# A minibinder on the surface of corrinoid adenosyltransferase

The surface that this binder covers on a bacterial corrinoid adenosyltransferase is made mostly of loops, with some stretches of helix, and mixes hydrophobic side chains with charged ones. The binder has 66 residues and four helices. All structures and outcomes here come from a computed model, so they are plausible predictions that no measurement has confirmed.

Target sequence: MIIIFTGNGKGKTTAAVGTGIRALGAGKKVLMVQFMKVKERSSEYNVIKDLKGFDIYSFGREGFYLPEEELKKNPDLLKAGVKPFSDIDFKLAEEGISFVRQRASEYDLIILDEICVAVYYRLLDTRKITDLLKEFRDKHFILTGRYCPGEIIDMADLVTEMKEVKHYYRKGVKAVKGIDF

Starting binder: QNFSESDDESVKSIIKEFQKMKSEDEILAYVKENVRDKNVLRILKLFFRTMGRFDSEAVLFVESLL

Each step makes one or two replacements in the baseline, the best design so far.

## The hydrophobic patch around target F64

Step 1. I15L with R53Q may make the binder more potent than the starting design, the model predicts. In helix 1, I15 rests against target F64 and A80, whereas leucine keeps only F64. The binder's loop residue R53 also lies against F64, but glutamine just grazes it and target E114. These sparser contacts do not explain the gain, and this step cannot divide the credit. Both replacements enter the baseline.

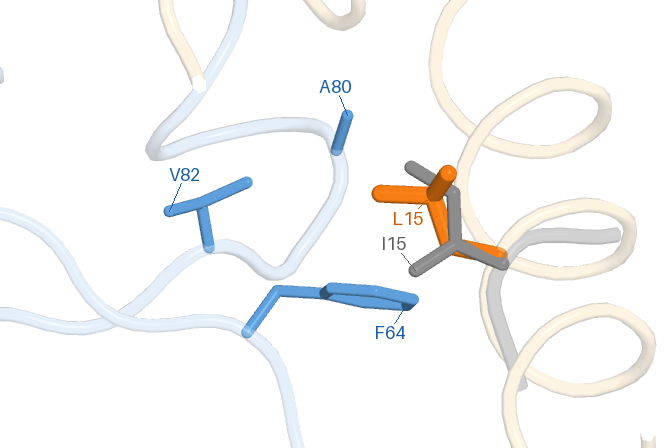
I15L near target F64, A80 and V82, with the old side chain gray, the new one orange and target residues blue. The close-ups each come from a single predicted structure, whose polar contacts are dashed; the text counts only contacts that most of the models share.

Step 2. Replacement F47H; predicted standing against the baseline: far below it. From helix 3, F47 nestles among target F64, L77 and V82. With histidine, the model cannot place the binder reliably, so there are no new contacts to read. A smaller, polar ring probably suits these hydrophobic neighbors poorly. F47 stays.

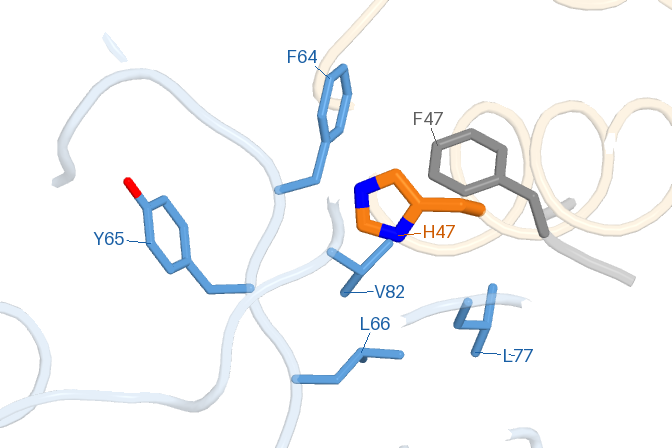
F47H among target F64, Y65, L66, L77 and V82.

Step 3. Given F18G and F54Y, the model expects greatly diminished binding. Binder F18 in helix 1 and F54 in a loop both lean on target F64, and F54 makes a backbone hydrogen bond to target R146. The variant has no dependable bound arrangement. Glycine removes a ring and tends to loosen helices, while tyrosine adds a hydroxyl that needs room and a partner. Either could be responsible, and neither is kept.

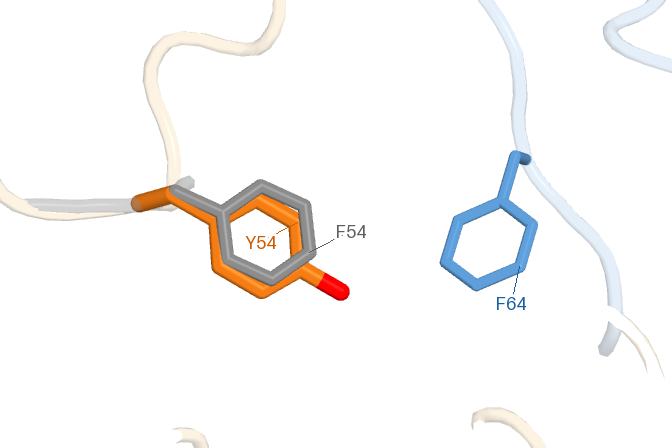
F54Y beside target F64.

## The target's terminal regions

Step 4. With K32R and R49E, the binder is predicted to be on par with the baseline. K32 in helix 2 has no lasting contact in this baseline, and arginine only brushes target A175. Binder position 49, in helix 3, skims target Y147 with either charge. Both sites seem too peripheral for these replacements to matter, and the baseline stands.

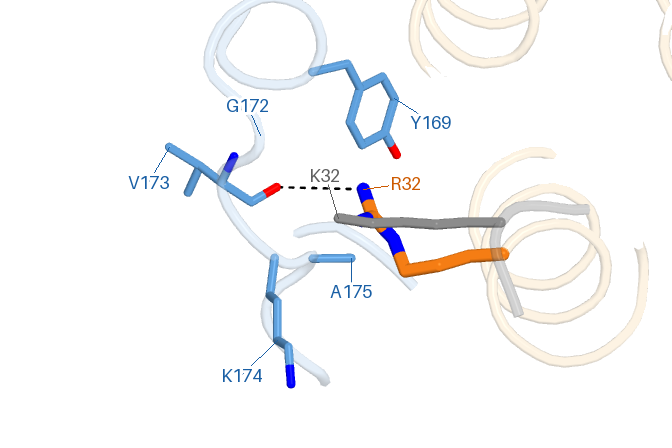
K32R near target Y169, G172, V173, K174 and A175.

Step 5. Here D25L and K32I are examined, and predicted binding is diminished. In helix 2, D25 forms a salt bridge with target K10. That bridge disappears, and both new side chains settle against target F181. The added hydrophobic contact apparently fails to repay the cost of replacing these charged residues, though the loss cannot be assigned to either one. Both are dropped.

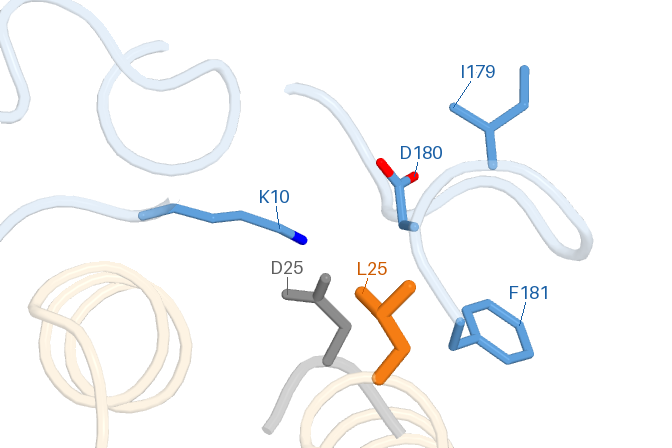
D25L with target K10, I179, D180 and F181.

Step 6. S56D may leave the binder about as potent as the baseline, by the model's estimate. S56, in helix 4, hydrogen-bonds to the backbone of target N8 through both its backbone and its side chain. Aspartate keeps the backbone pairing and exchanges the other bond for a salt bridge with target R146. The trade appears even, and serine stays.

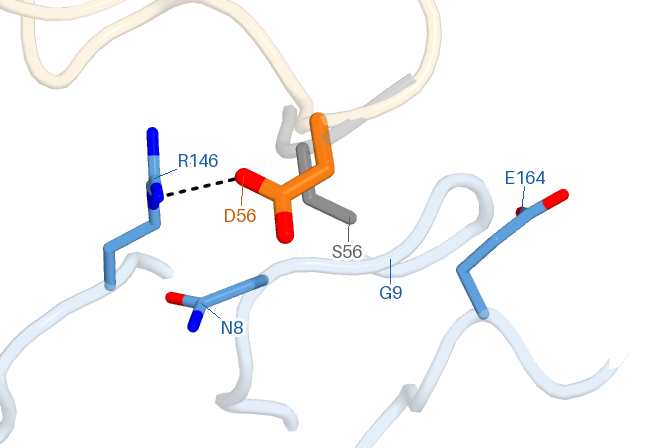
S56D beside target N8, G9, R146 and E164.

## Around target L77, R41 and F64

Step 7. Replacement I43L; predicted standing against the baseline: far above it. In helix 3, I43 only grazes target L77, and leucine lightly touches both L77 and D76. Elsewhere, binder L46 loses its contact with target N74, binder T50 loses a backbone hydrogen bond to target Y121, and binder E57 is no longer close to the like charge of target E164. These shifts do not readily explain so large a gain, though leucine's greater preference for helices may contribute. L43 joins the baseline.

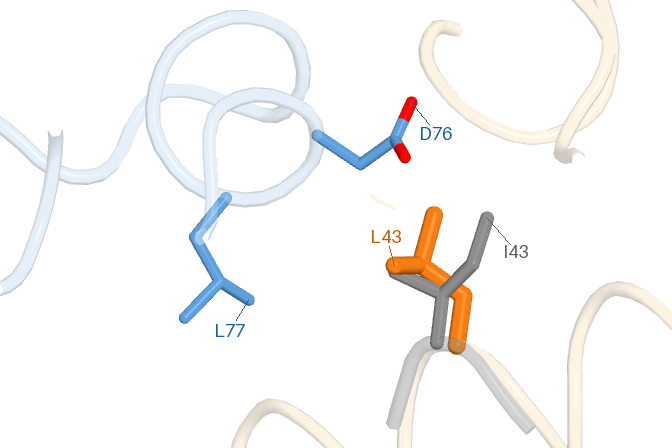
I43L next to target D76 and L77.

Step 8. Given L46T, the model expects much weaker binding. Either side chain at this helix 3 position meets target L77, and in the variant binder L43 also settles against target D76. The contact partners therefore reveal little. Threonine is shorter, more polar and branched near the backbone, so it may cover L77 less well or unsettle the helix. L46 stays.

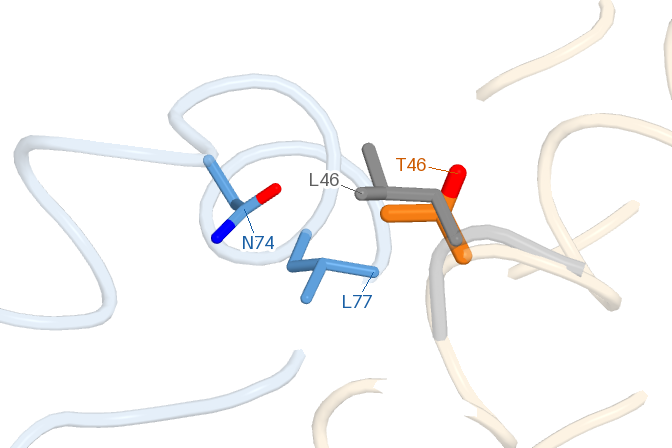
L46T facing target N74 and L77.

Step 9. F3Y with K22P is predicted to give a far poorer binder than the baseline. Both lie in loops. Tyrosine preserves the contact of F3 with target D76, while proline keeps that of K22 with target R41 and adds S42. The cost may instead come from proline's rigid backbone and missing amide hydrogen, but the tyrosine cannot be ruled out. Neither is kept.

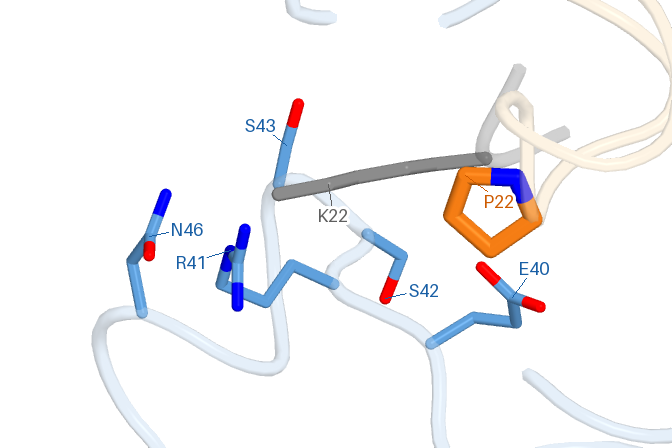
K22P alongside target E40, R41, S42, S43 and N46.

Step 10. Here L15I is examined, and predicted binding falls sharply. This restores the starting residue in helix 1. Both isomers lie against target F64, and binder M51 even gains contact with target V82, so side-chain shape or helix preference is a likelier cause than a lost partner. Because it is made alone, the reversal supports a contribution from leucine in step 1. L15 stays.

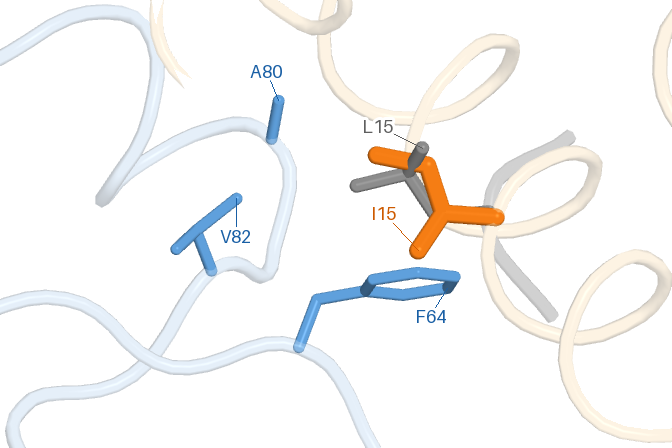
L15I with target F64, A80 and V82.

## The charged rim and neighboring loops

Step 11. D8E with R36H may leave predicted potency level with the baseline. In helix 1, either acid at position 8 touches target K79 while sitting near the negative charge of target D76. Binder loop position 36 makes no persistent contact before or after. A salt bridge appears between binder E63 and target R170 without evident net benefit, and the baseline is unchanged.

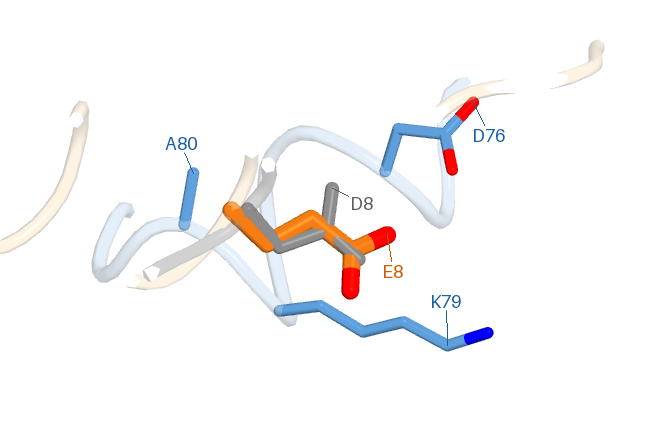
D8E near target D76, K79 and A80.

Step 12. Replacement M21E; predicted standing against the baseline: below it. This loop position only skims target R41 with either side chain, so the opposite charges yield no salt bridge. Binder E57 gains contact with target Y169, which does not account for the decline. M21 is retained.

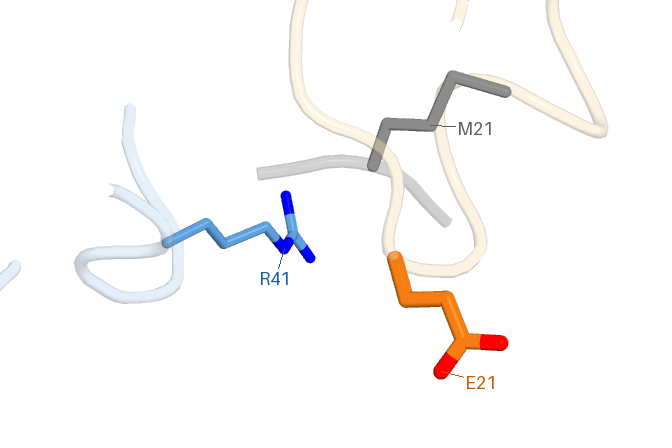
M21E beside target R41.

Step 13. Given Q1R and D25E, the model expects essentially unaltered binding. At the binder's N terminus, arginine turns a glancing contact with target D76 into a salt bridge, but also approaches the positive target K79, so attraction and repulsion may cancel. Binder E25, like D25, pairs with target K10 and rests on F181. Neither replacement is carried forward.

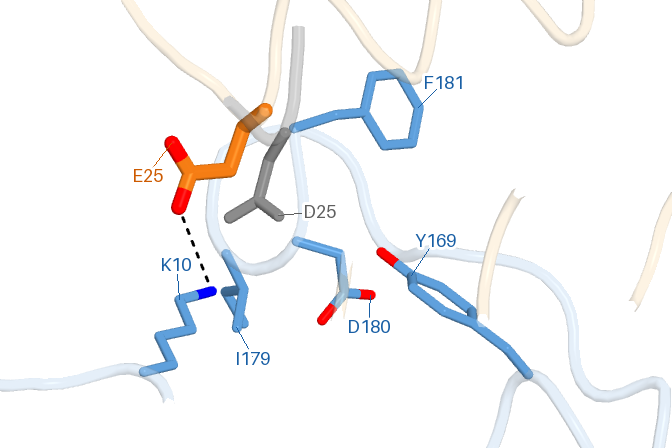
D25E with target K10, Y169, I179, D180 and F181.

Step 14. With Q19R and F54Q, the design is expected to bind far more poorly than the baseline. Q19 in helix 1 lies against target G63, while binder F54 engages target F64 and R146. No trustworthy placement emerges for the variant. Step 3 also altered F54 and ended this way, which suggests that the phenylalanine matters, but each time a second replacement clouds the reading. The baseline stands.

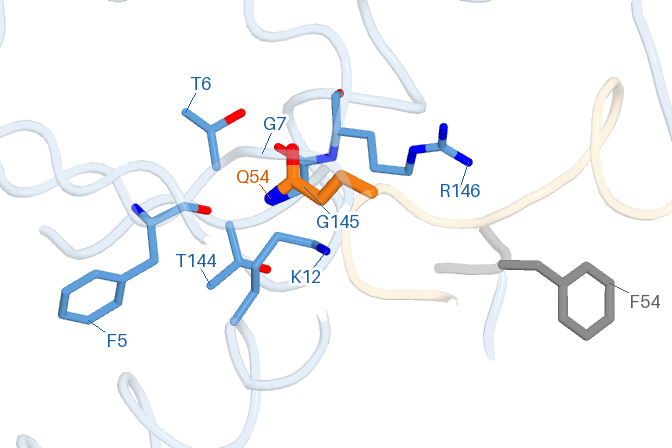
F54Q, with the variant laid onto the earlier design's pose, near target residues including G7, K12, G145 and R146.

Step 15. Here E17K is examined, and modelled binding is greatly diminished. Neither side chain at this helix 1 position holds a contact with the target, so the interface offers no direct explanation. Reversing the charge might disturb the binder's own fold or its longer-range electrostatics. E17 stays.

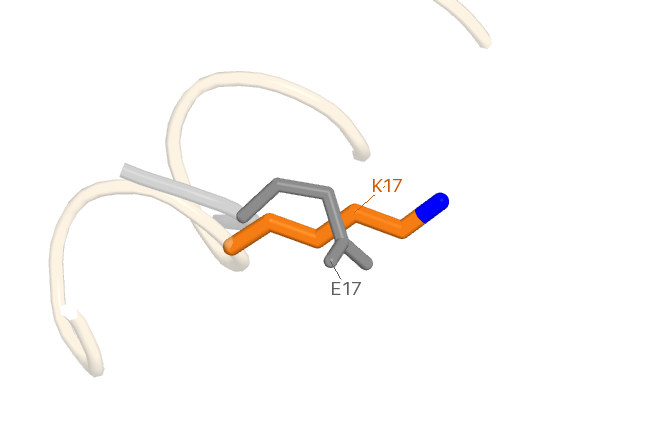
E17K, with no target residue close enough to be drawn.

Step 16. D25W may render the binder as potent as the baseline, according to the model. Tryptophan gives up the salt bridge from helix 2 to target K10, keeps target F181 and reaches K177, while binder L60 loses touch with target R170. The bridge thus seems dispensable, at least when a broad ring supplies other contact. With no gain, D25 remains.

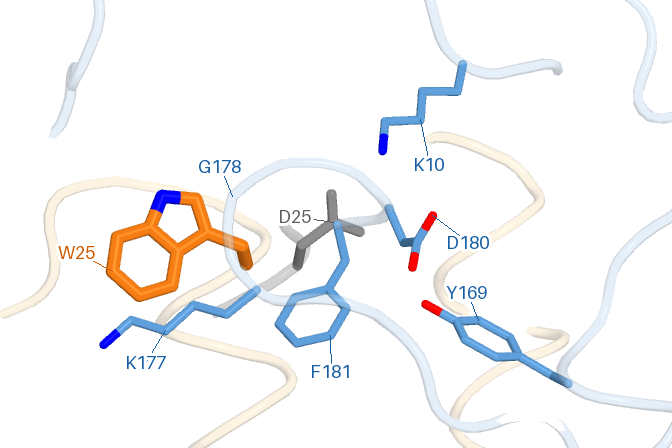
D25W among target K10, Y169, K177, G178, D180 and F181.

Step 17. Replacements D8R and L60T; predicted standing against the baseline: above it. In helix 1, arginine converts a like-charge encounter with target D76 into a salt bridge, although it lies against the positive K79. In helix 4, L60 rests on target E164 and R170, whereas threonine hydrogen-bonds to both and touches target H167. Binder E57 also comes near the like charge of E164 again. Both replacements plausibly suit their charged surroundings, but neither is tested alone. Both are kept.

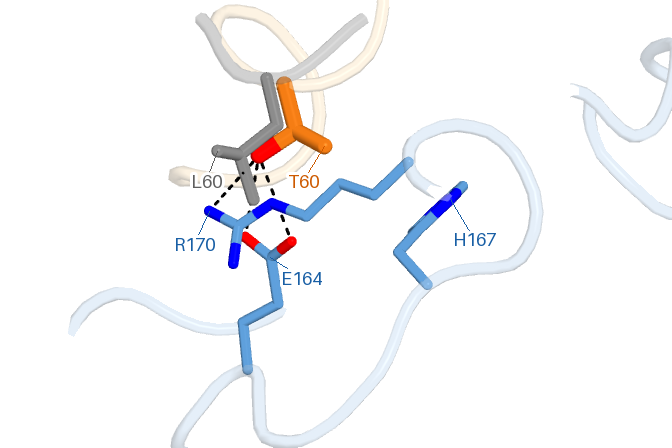
L60T with target E164, H167 and R170.

## The interface as a whole

The best design carries D8R, I15L, I43L, R53Q and L60T. It is predicted to bind far better than the start, and its interface is modelled with confidence.

Final binder: QNFSESDRESVKSILKEFQKMKSEDEILAYVKENVRDKNVLRLLKLFFRTMGQFDSEAVTFVESLL

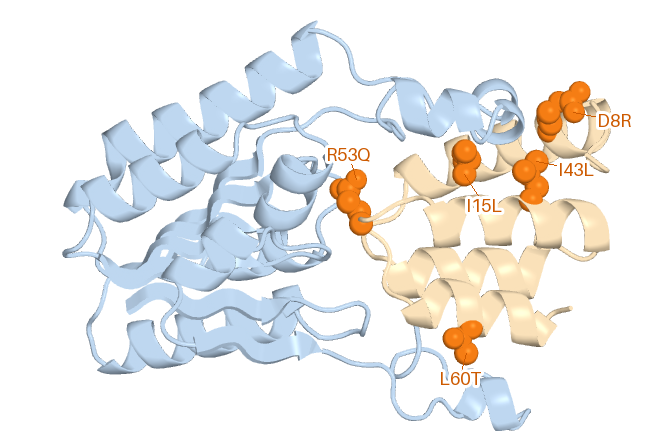
The final complex, with the target pale blue, the binder pale orange and side chains that differ from the start as orange spheres.

The predictions favor a hydrophobic cover over target F64, L77 and V82. On the binder, single replacements support phenylalanine at 47 and leucine at 15, 43 and 46, while paired ones suggest keeping phenylalanine at 18 and 54. Around this center they favor polar partners, with arginine at 8 facing target D76 together with threonine at 60 facing target E164 and R170. Binder residues 55 to 57 lie along the target's N8 to K12 stretch, and positions 25 and 56 allow some variation.

The predictions argue against histidine at binder position 47, isoleucine at 15 or 43, and threonine at 46, and less certainly against glycine at 18 or proline at 22. They also favor keeping E17 and M21, a reminder that a residue with little or no target contact is not necessarily free to change.